The target is an antibiotic biosynthesis monooxygenase from an unclassified Herbaspirillum.

Target sequence: MQKILISYSTRPERADENADLIRDVFDELRKTAPEGLRYMALRAANGQFFHFLQAPEGVEPFAQSEAFASFQWDIRTRLLAPAQRLDVTVVGSYGMTDDDS

Starting nanobody, numbered sequentially along the chain: QVQLQESGGGLEQPGGSLRLSCATSGVEFRNAVKGWYRQAPGKQRELVATFLTERRIKYADFVEGRFTISRDNAKNTVYLQMNGLRPEDTAVYYCHAFFYSFRRGETYNYWGQGTQVTVSS

The predicted pose of the binder on its target:
């Protein structure tokens, strides 16, 4: 399992649009229910966004996602600076995942 | 591999119509953002219309309701219906597909070879 944390800040006037695009991704995921993908997106009051994802290694988790492609298509026009992408290890988790099987 | 092939360009008079087609193959990207750009001589390539999702379409302001983008997923084909053509629509029209690789953190842009649209003045 690959675990990735992504963070960035949007231009203030583009934050709501960015959140709406993310909601479209989650609406799509609820319909497609891709195996092995776990994903949470967060918006902070200061305009920062965080994406925490777990996906099988060697898999493109969004290869079948028009909504994710659309979220990415013009993302650079919404960001104040390039997004940061970190490979991470979970130090602890509680109540955040429903899949312990 | 992804391949895009445009057709349907040609010469028209002002007020006329053309229907452009873009056949796509390499279908692992069929949910990619797909659309149309154009480039007139000496100008930058500019967006005309694109599907962001099946229900979310973006048109450039200059389209002014004259063009309609559509697609047939069974045929892996994207269309641009162009009505009310004007001399300033003269350009090479390119089919475009955008894909994001989450695994690699990279964008991919695929372009067709273009089809010429000429509107007489």

Every structure here, and every gain, loss or tie, is a computational estimate rather than a measurement.

## Val33Tyr

We begin with Val33Tyr in the binder's CDR1, which ranks far lower than the starting design. Valine rests against Ala69 and Trp73 on a target helix. With tyrosine, no reliable binding arrangement emerges, perhaps because the ring needs more room than this spot offers.

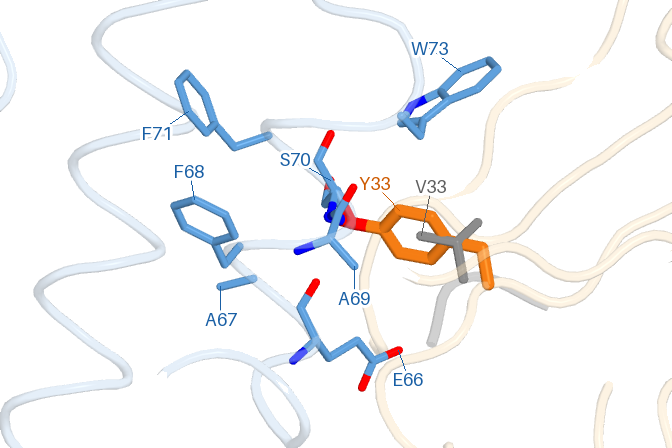
Val33Tyr near target Ala69 and Trp73, with the old side chain gray, the new one orange and target residues blue. These views use one predicted model apiece and draw its polar contacts as dashes; a bond that most other predictions lack is treated as absent in the text.

## Tyr100Leu

Tyr100Leu, in CDR3, ranks far below the start. The tyrosine lies against the target's Phe68 and Gln72. Leucine stays hydrophobic but gives up the ring and hydroxyl, and the modelled complex is too uncertain to show what that changes.

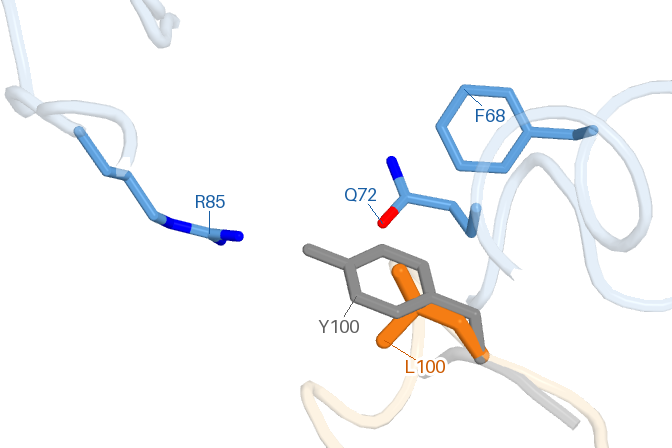
Tyr100Leu laid onto the earlier design's pose, near target Phe68 and Gln72.

## Val33Leu and Leu52Val

Pairing Val33Leu in CDR1 with Leu52Val in CDR2 lowers the ranking. Both original residues touch target Trp73, and the backbone of binder Leu52 hydrogen-bonds to target Ser70. The swap yields no dependable placement, and we cannot separate the two mutations. The starting design remains the running best.

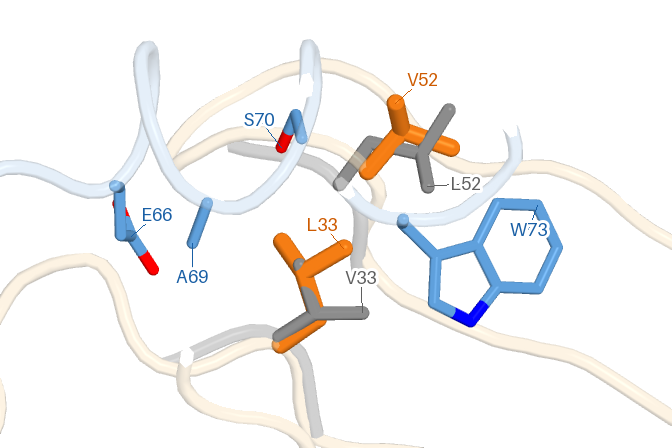
Val33Leu and Leu52Val laid onto the earlier design's pose, near target Ala69, Ser70 and Trp73.

## Asn31Gly

Asn31Gly, in CDR1, ranks far higher and becomes the running best. Asparagine hydrogen-bonds to target Gln64 and presses against Gln64 and Glu66. Glycine only grazes the target from Ala63 to Glu66, along with Ala69. So a hydrogen bond disappears and the design improves. Plausibly, a smaller residue lets the two surfaces settle together more comfortably.

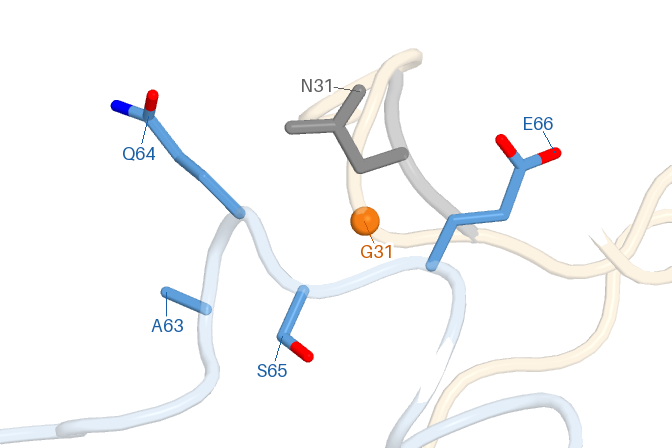
Asn31Gly beside target Ala63, Gln64, Ser65 and Glu66.

## Arg56Phe

With Arg56Phe in CDR2, the design ranks lower than the running best. Arginine forms a salt bridge with target Asp24, which the uncharged ring merely brushes. Binder Arg30 gains contact with target Gln64, but binder Glu54 loses its backbone hydrogen bond to target Glu66. The missing charge pair is a likely cost.

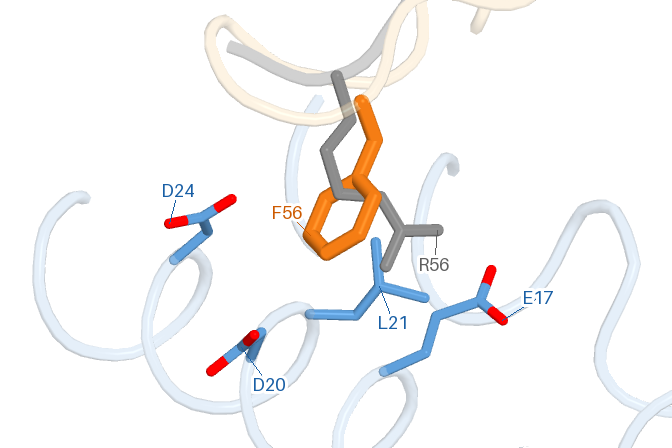
Arg56Phe near target Leu21 and Asp24, with the old binder laid onto the new pose.

## Gly105Leu

Gly105Leu, in CDR3, ranks about level with the running best and is not kept. Glycine hardly reaches target Arg85, whereas leucine lies against it. Meanwhile, binder Arg103 loses its backbone hydrogen bond to that arginine, so the changes may cancel.

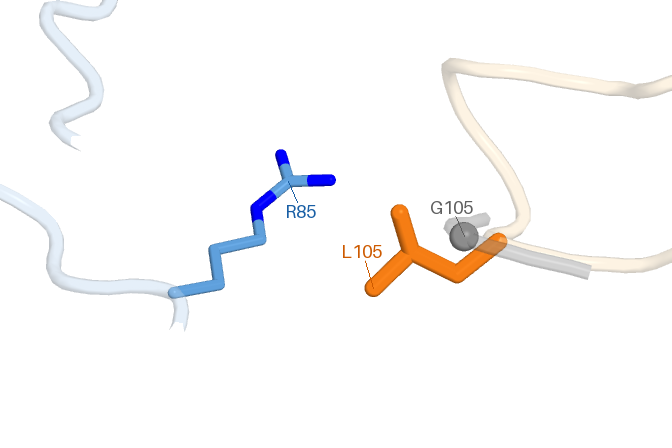
Gly105Leu beside target Arg85.

## Phe51Ile and Tyr100Trp

The variant combining Phe51Ile in CDR2 and Tyr100Trp in CDR3 ranks lower. Position 51 goes from a faint touch on target Glu66 to no steady contact. Tryptophan keeps target Phe68 and Gln72 and also reaches Ile6.

Elsewhere the binder gains contacts with target Gln64 and Ser70, but its Phe102 loses target Phe62 and its Glu54 loses the bond to target Glu66. The larger ring may disturb its neighbor, though neither mutation is tested alone.

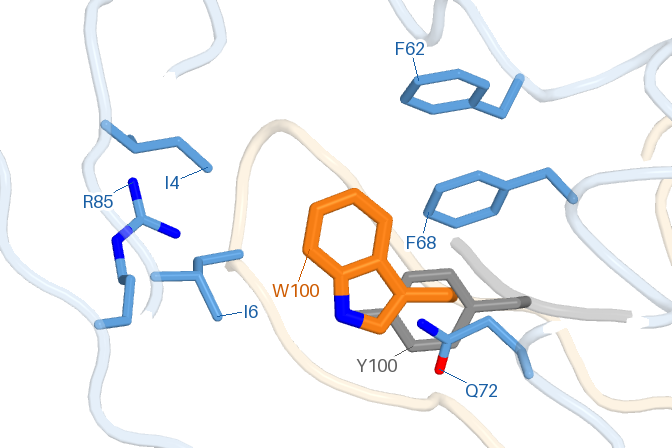
Tyr100Trp near target Ile6, Phe62, Phe68 and Gln72.

## Phe98Tyr

Adding a hydroxyl in CDR3, through Phe98Tyr, puts the design lower in the ranking. Both rings sit against target Gln72 and Trp73, so the contacts do not explain the drop. One possibility is that the hydroxyl is partly buried without a partner.

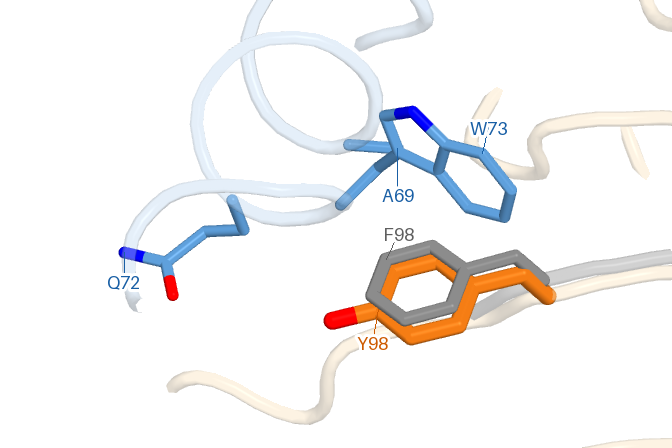
Phe98Tyr near target Ala69, Gln72 and Trp73.

## Ser101Ile

Ser101Ile, also in CDR3, leaves the ranking essentially unchanged and is set aside. Serine hydrogen-bonds to target Glu60, which isoleucine only skims. Binder Arg103 picks up a hydrogen bond to target Gln2 and contact with Val59, possibly making up the difference.

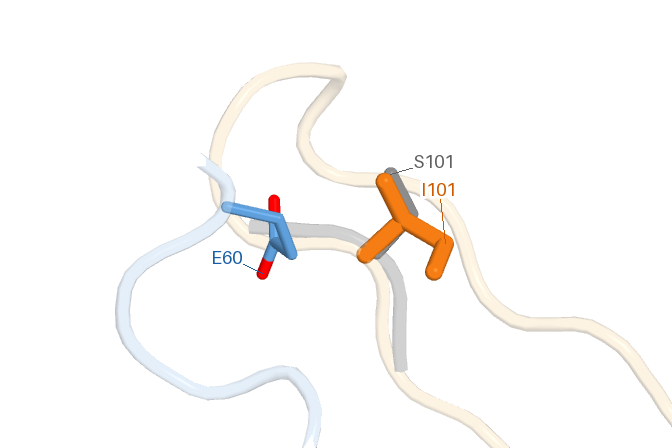
Ser101Ile beside target Glu60.

## Val33Trp

Back in CDR1, Val33Trp ranks far lower. In the running best, valine touches target Ala69, Ser70 and Trp73, and tryptophan touches the same residues. The extra bulk finds no new partner and probably crowds the helix.

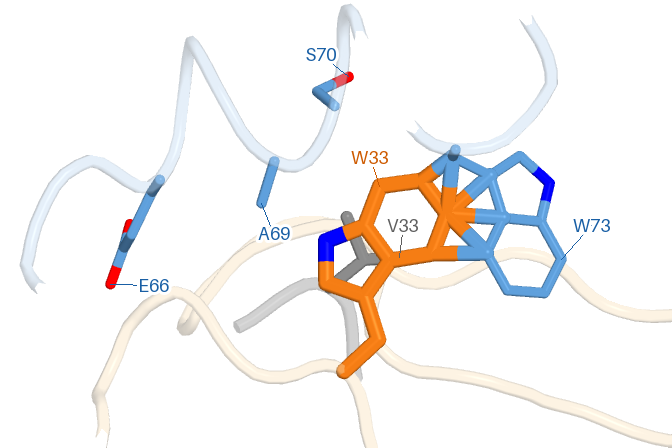
Val33Trp against target Ala69, Ser70 and Trp73.

## Tyr100Leu with Gly31

Tyr100Leu, now made in a binder carrying Gly31, ranks about the same as the running best, which stays in place. Leucine preserves the contacts with target Phe68 and Gln72. Binder Leu52 settles against target Ser70, and binder Arg56 reaches target Leu21 and forms a salt bridge with Glu17. Binder Glu54 loses its bond to target Glu66.

This same mutation was very costly in the starting design. Perhaps Gly31 steadies the complex enough to tolerate losing the ring.

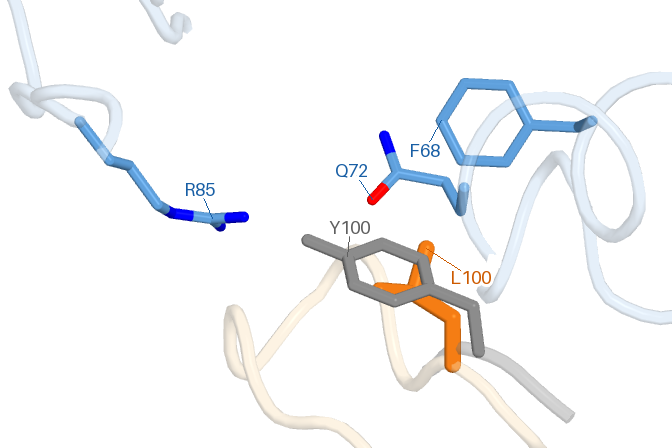
Tyr100Leu near target Phe68 and Gln72.

## Val33Tyr with Gly31

Repeating Val33Tyr on the Gly31 design gives a variant that ranks far lower. Valine's fit against target Ala69, Ser70 and Trp73 gives way to an uncertain complex. Every enlargement at this position has appeared in a lower-ranking variant, which suggests a size limit.

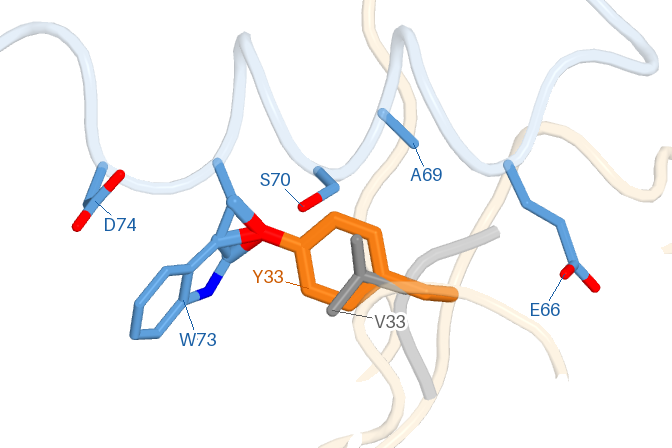
Val33Tyr near target Ala69, Ser70 and Trp73.

## Gly31Ala and Arg55Leu

Together, Gly31Ala in CDR1 and Arg55Leu in CDR2 rank on a par with the running best and are not adopted. Alanine turns glycine's light touch into packing against target Ala63. Position 55 has no steady target contact either way.

The binder gains contacts with target Gln64, Ser70 and Leu21, while losing backbone hydrogen bonds to target Glu66 and Arg85. In this pairing, at least, a methyl group seems to fit at position 31.

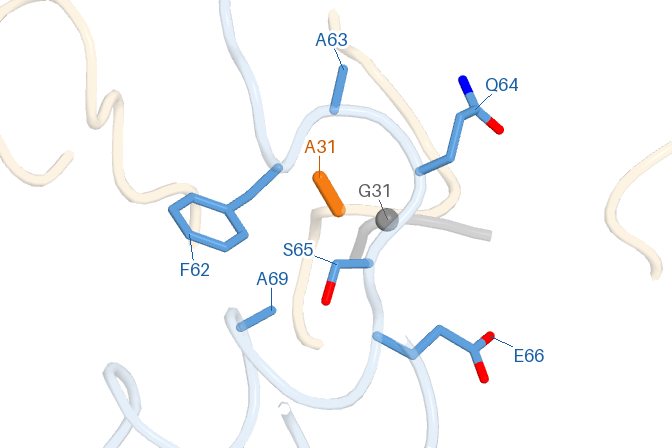
Gly31Ala beside target Ala63, Gln64 and Glu66.

## Ile57Thr and Gly105Glu

Ile57Thr in CDR2 with Gly105Glu in CDR3 ranks higher, and both enter the running best. Position 57 has no lasting target contact before or after. Where glycine scarcely met target Arg85, glutamate lies along it and forms a salt bridge. Binder Phe102 gains packing with target Ile6 and Arg85, although binder Arg103 loses its backbone bond to Arg85.

Leucine at 105 also reached Arg85, without benefit, so charge pairing is an attractive explanation. We still cannot exclude a contribution from Thr57.

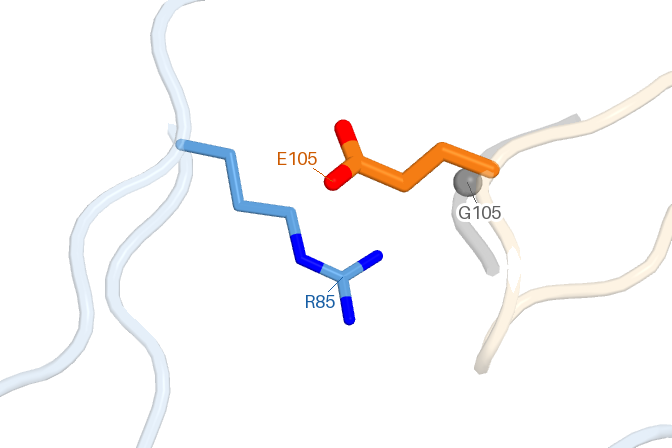
Gly105Glu beside target Arg85.

## Leu52Tyr and Arg103Lys

The ranking holds roughly steady with Leu52Tyr in CDR2 and Arg103Lys in CDR3, so neither carries forward. Leucine touches target Trp73 and bonds to Ser70 through its backbone. Tyrosine packs against both and hydrogen-bonds to Trp73 instead. Lysine reproduces arginine's contacts with target Gly58 and Glu60.

Binder Arg30 gains target Gln64, and binder Arg55 no longer sits near the like charge of target Lys31. Against that, binder Val33 loses target Ser70 and binder Thr50 loses target Trp73. The trade appears even.

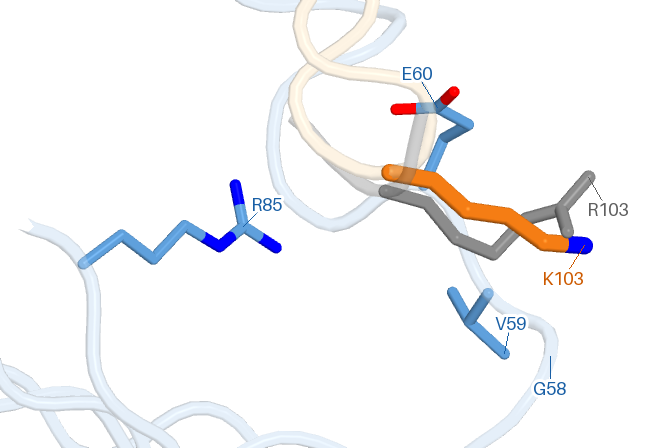
Arg103Lys near target Gly58, Val59 and Glu60.

## Glu28Asn

Glu28Asn, in CDR1, ranks higher and takes over as the running best. Glutamate makes only glancing contact with target Ala63 and Gln64. Asparagine hydrogen-bonds to the backbone of Ala63 and to Gln64. Its amide can donate hydrogen bonds, as a charged carboxylate cannot, which probably suits this loop.

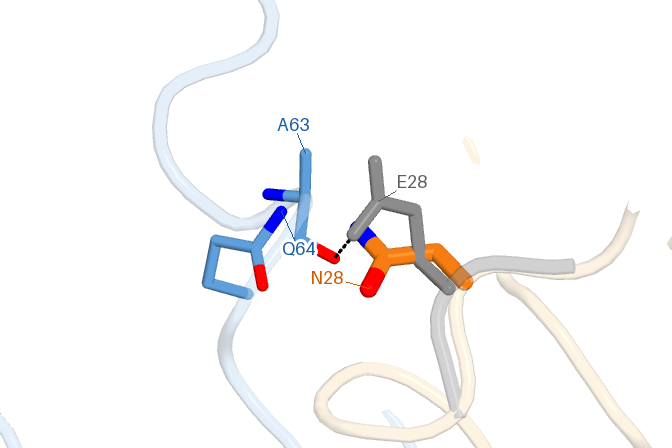
Glu28Asn beside target Ala63 and Gln64.

## What this target wants

The best design overall carries Glu28Asn, Asn31Gly, Ile57Thr and Gly105Glu. It ranks far higher than the start, and its interface is predicted with confidence.

Final sequence: QVQLQESGGGLEQPGGSLRLSCATSGVNFRGAVKGWYRQAPGKQRELVATFLTERRTKYADFVEGRFTISRDNAKNTVYLQMNGLRPEDTAVYYCHAFFYSFRREETYNYWGQGTQVTVSS

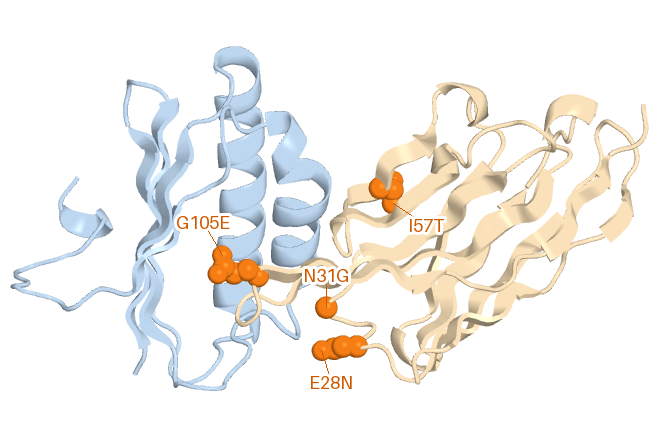
The final complex, with the target pale blue, the binder pale orange and side chains that differ from the start as orange spheres.

The predictions favor a close, mostly nonpolar fit along the target helix bearing Ala69 and Trp73. The binder supplies this with a compact Val33 and with Leu47, Thr50, Leu52 and Phe98. Its Tyr100 covers target Phe68 and Gln72, where leucine is tolerated only in the Gly31 background. Binder Phe102, never varied, appears to anchor CDR3 among target Ile4, Ile6, Leu53, Pro61, Phe62 and Phe68.

Beside the target's Ala63 and Gln64, the predictions favor a tiny residue at binder position 31 and an amide at 28. Around the edges they favor complementary charges: binder Arg56 facing target Asp24 and, less certainly, binder Glu105 facing target Arg85. Binder Lys34 and Arg71 also pair with target Glu66, though neither was tested.

The changes to avoid, by these estimates, are bulky rings at binder position 33, a hydroxyl on Phe98 and a nonpolar ring in place of Arg56.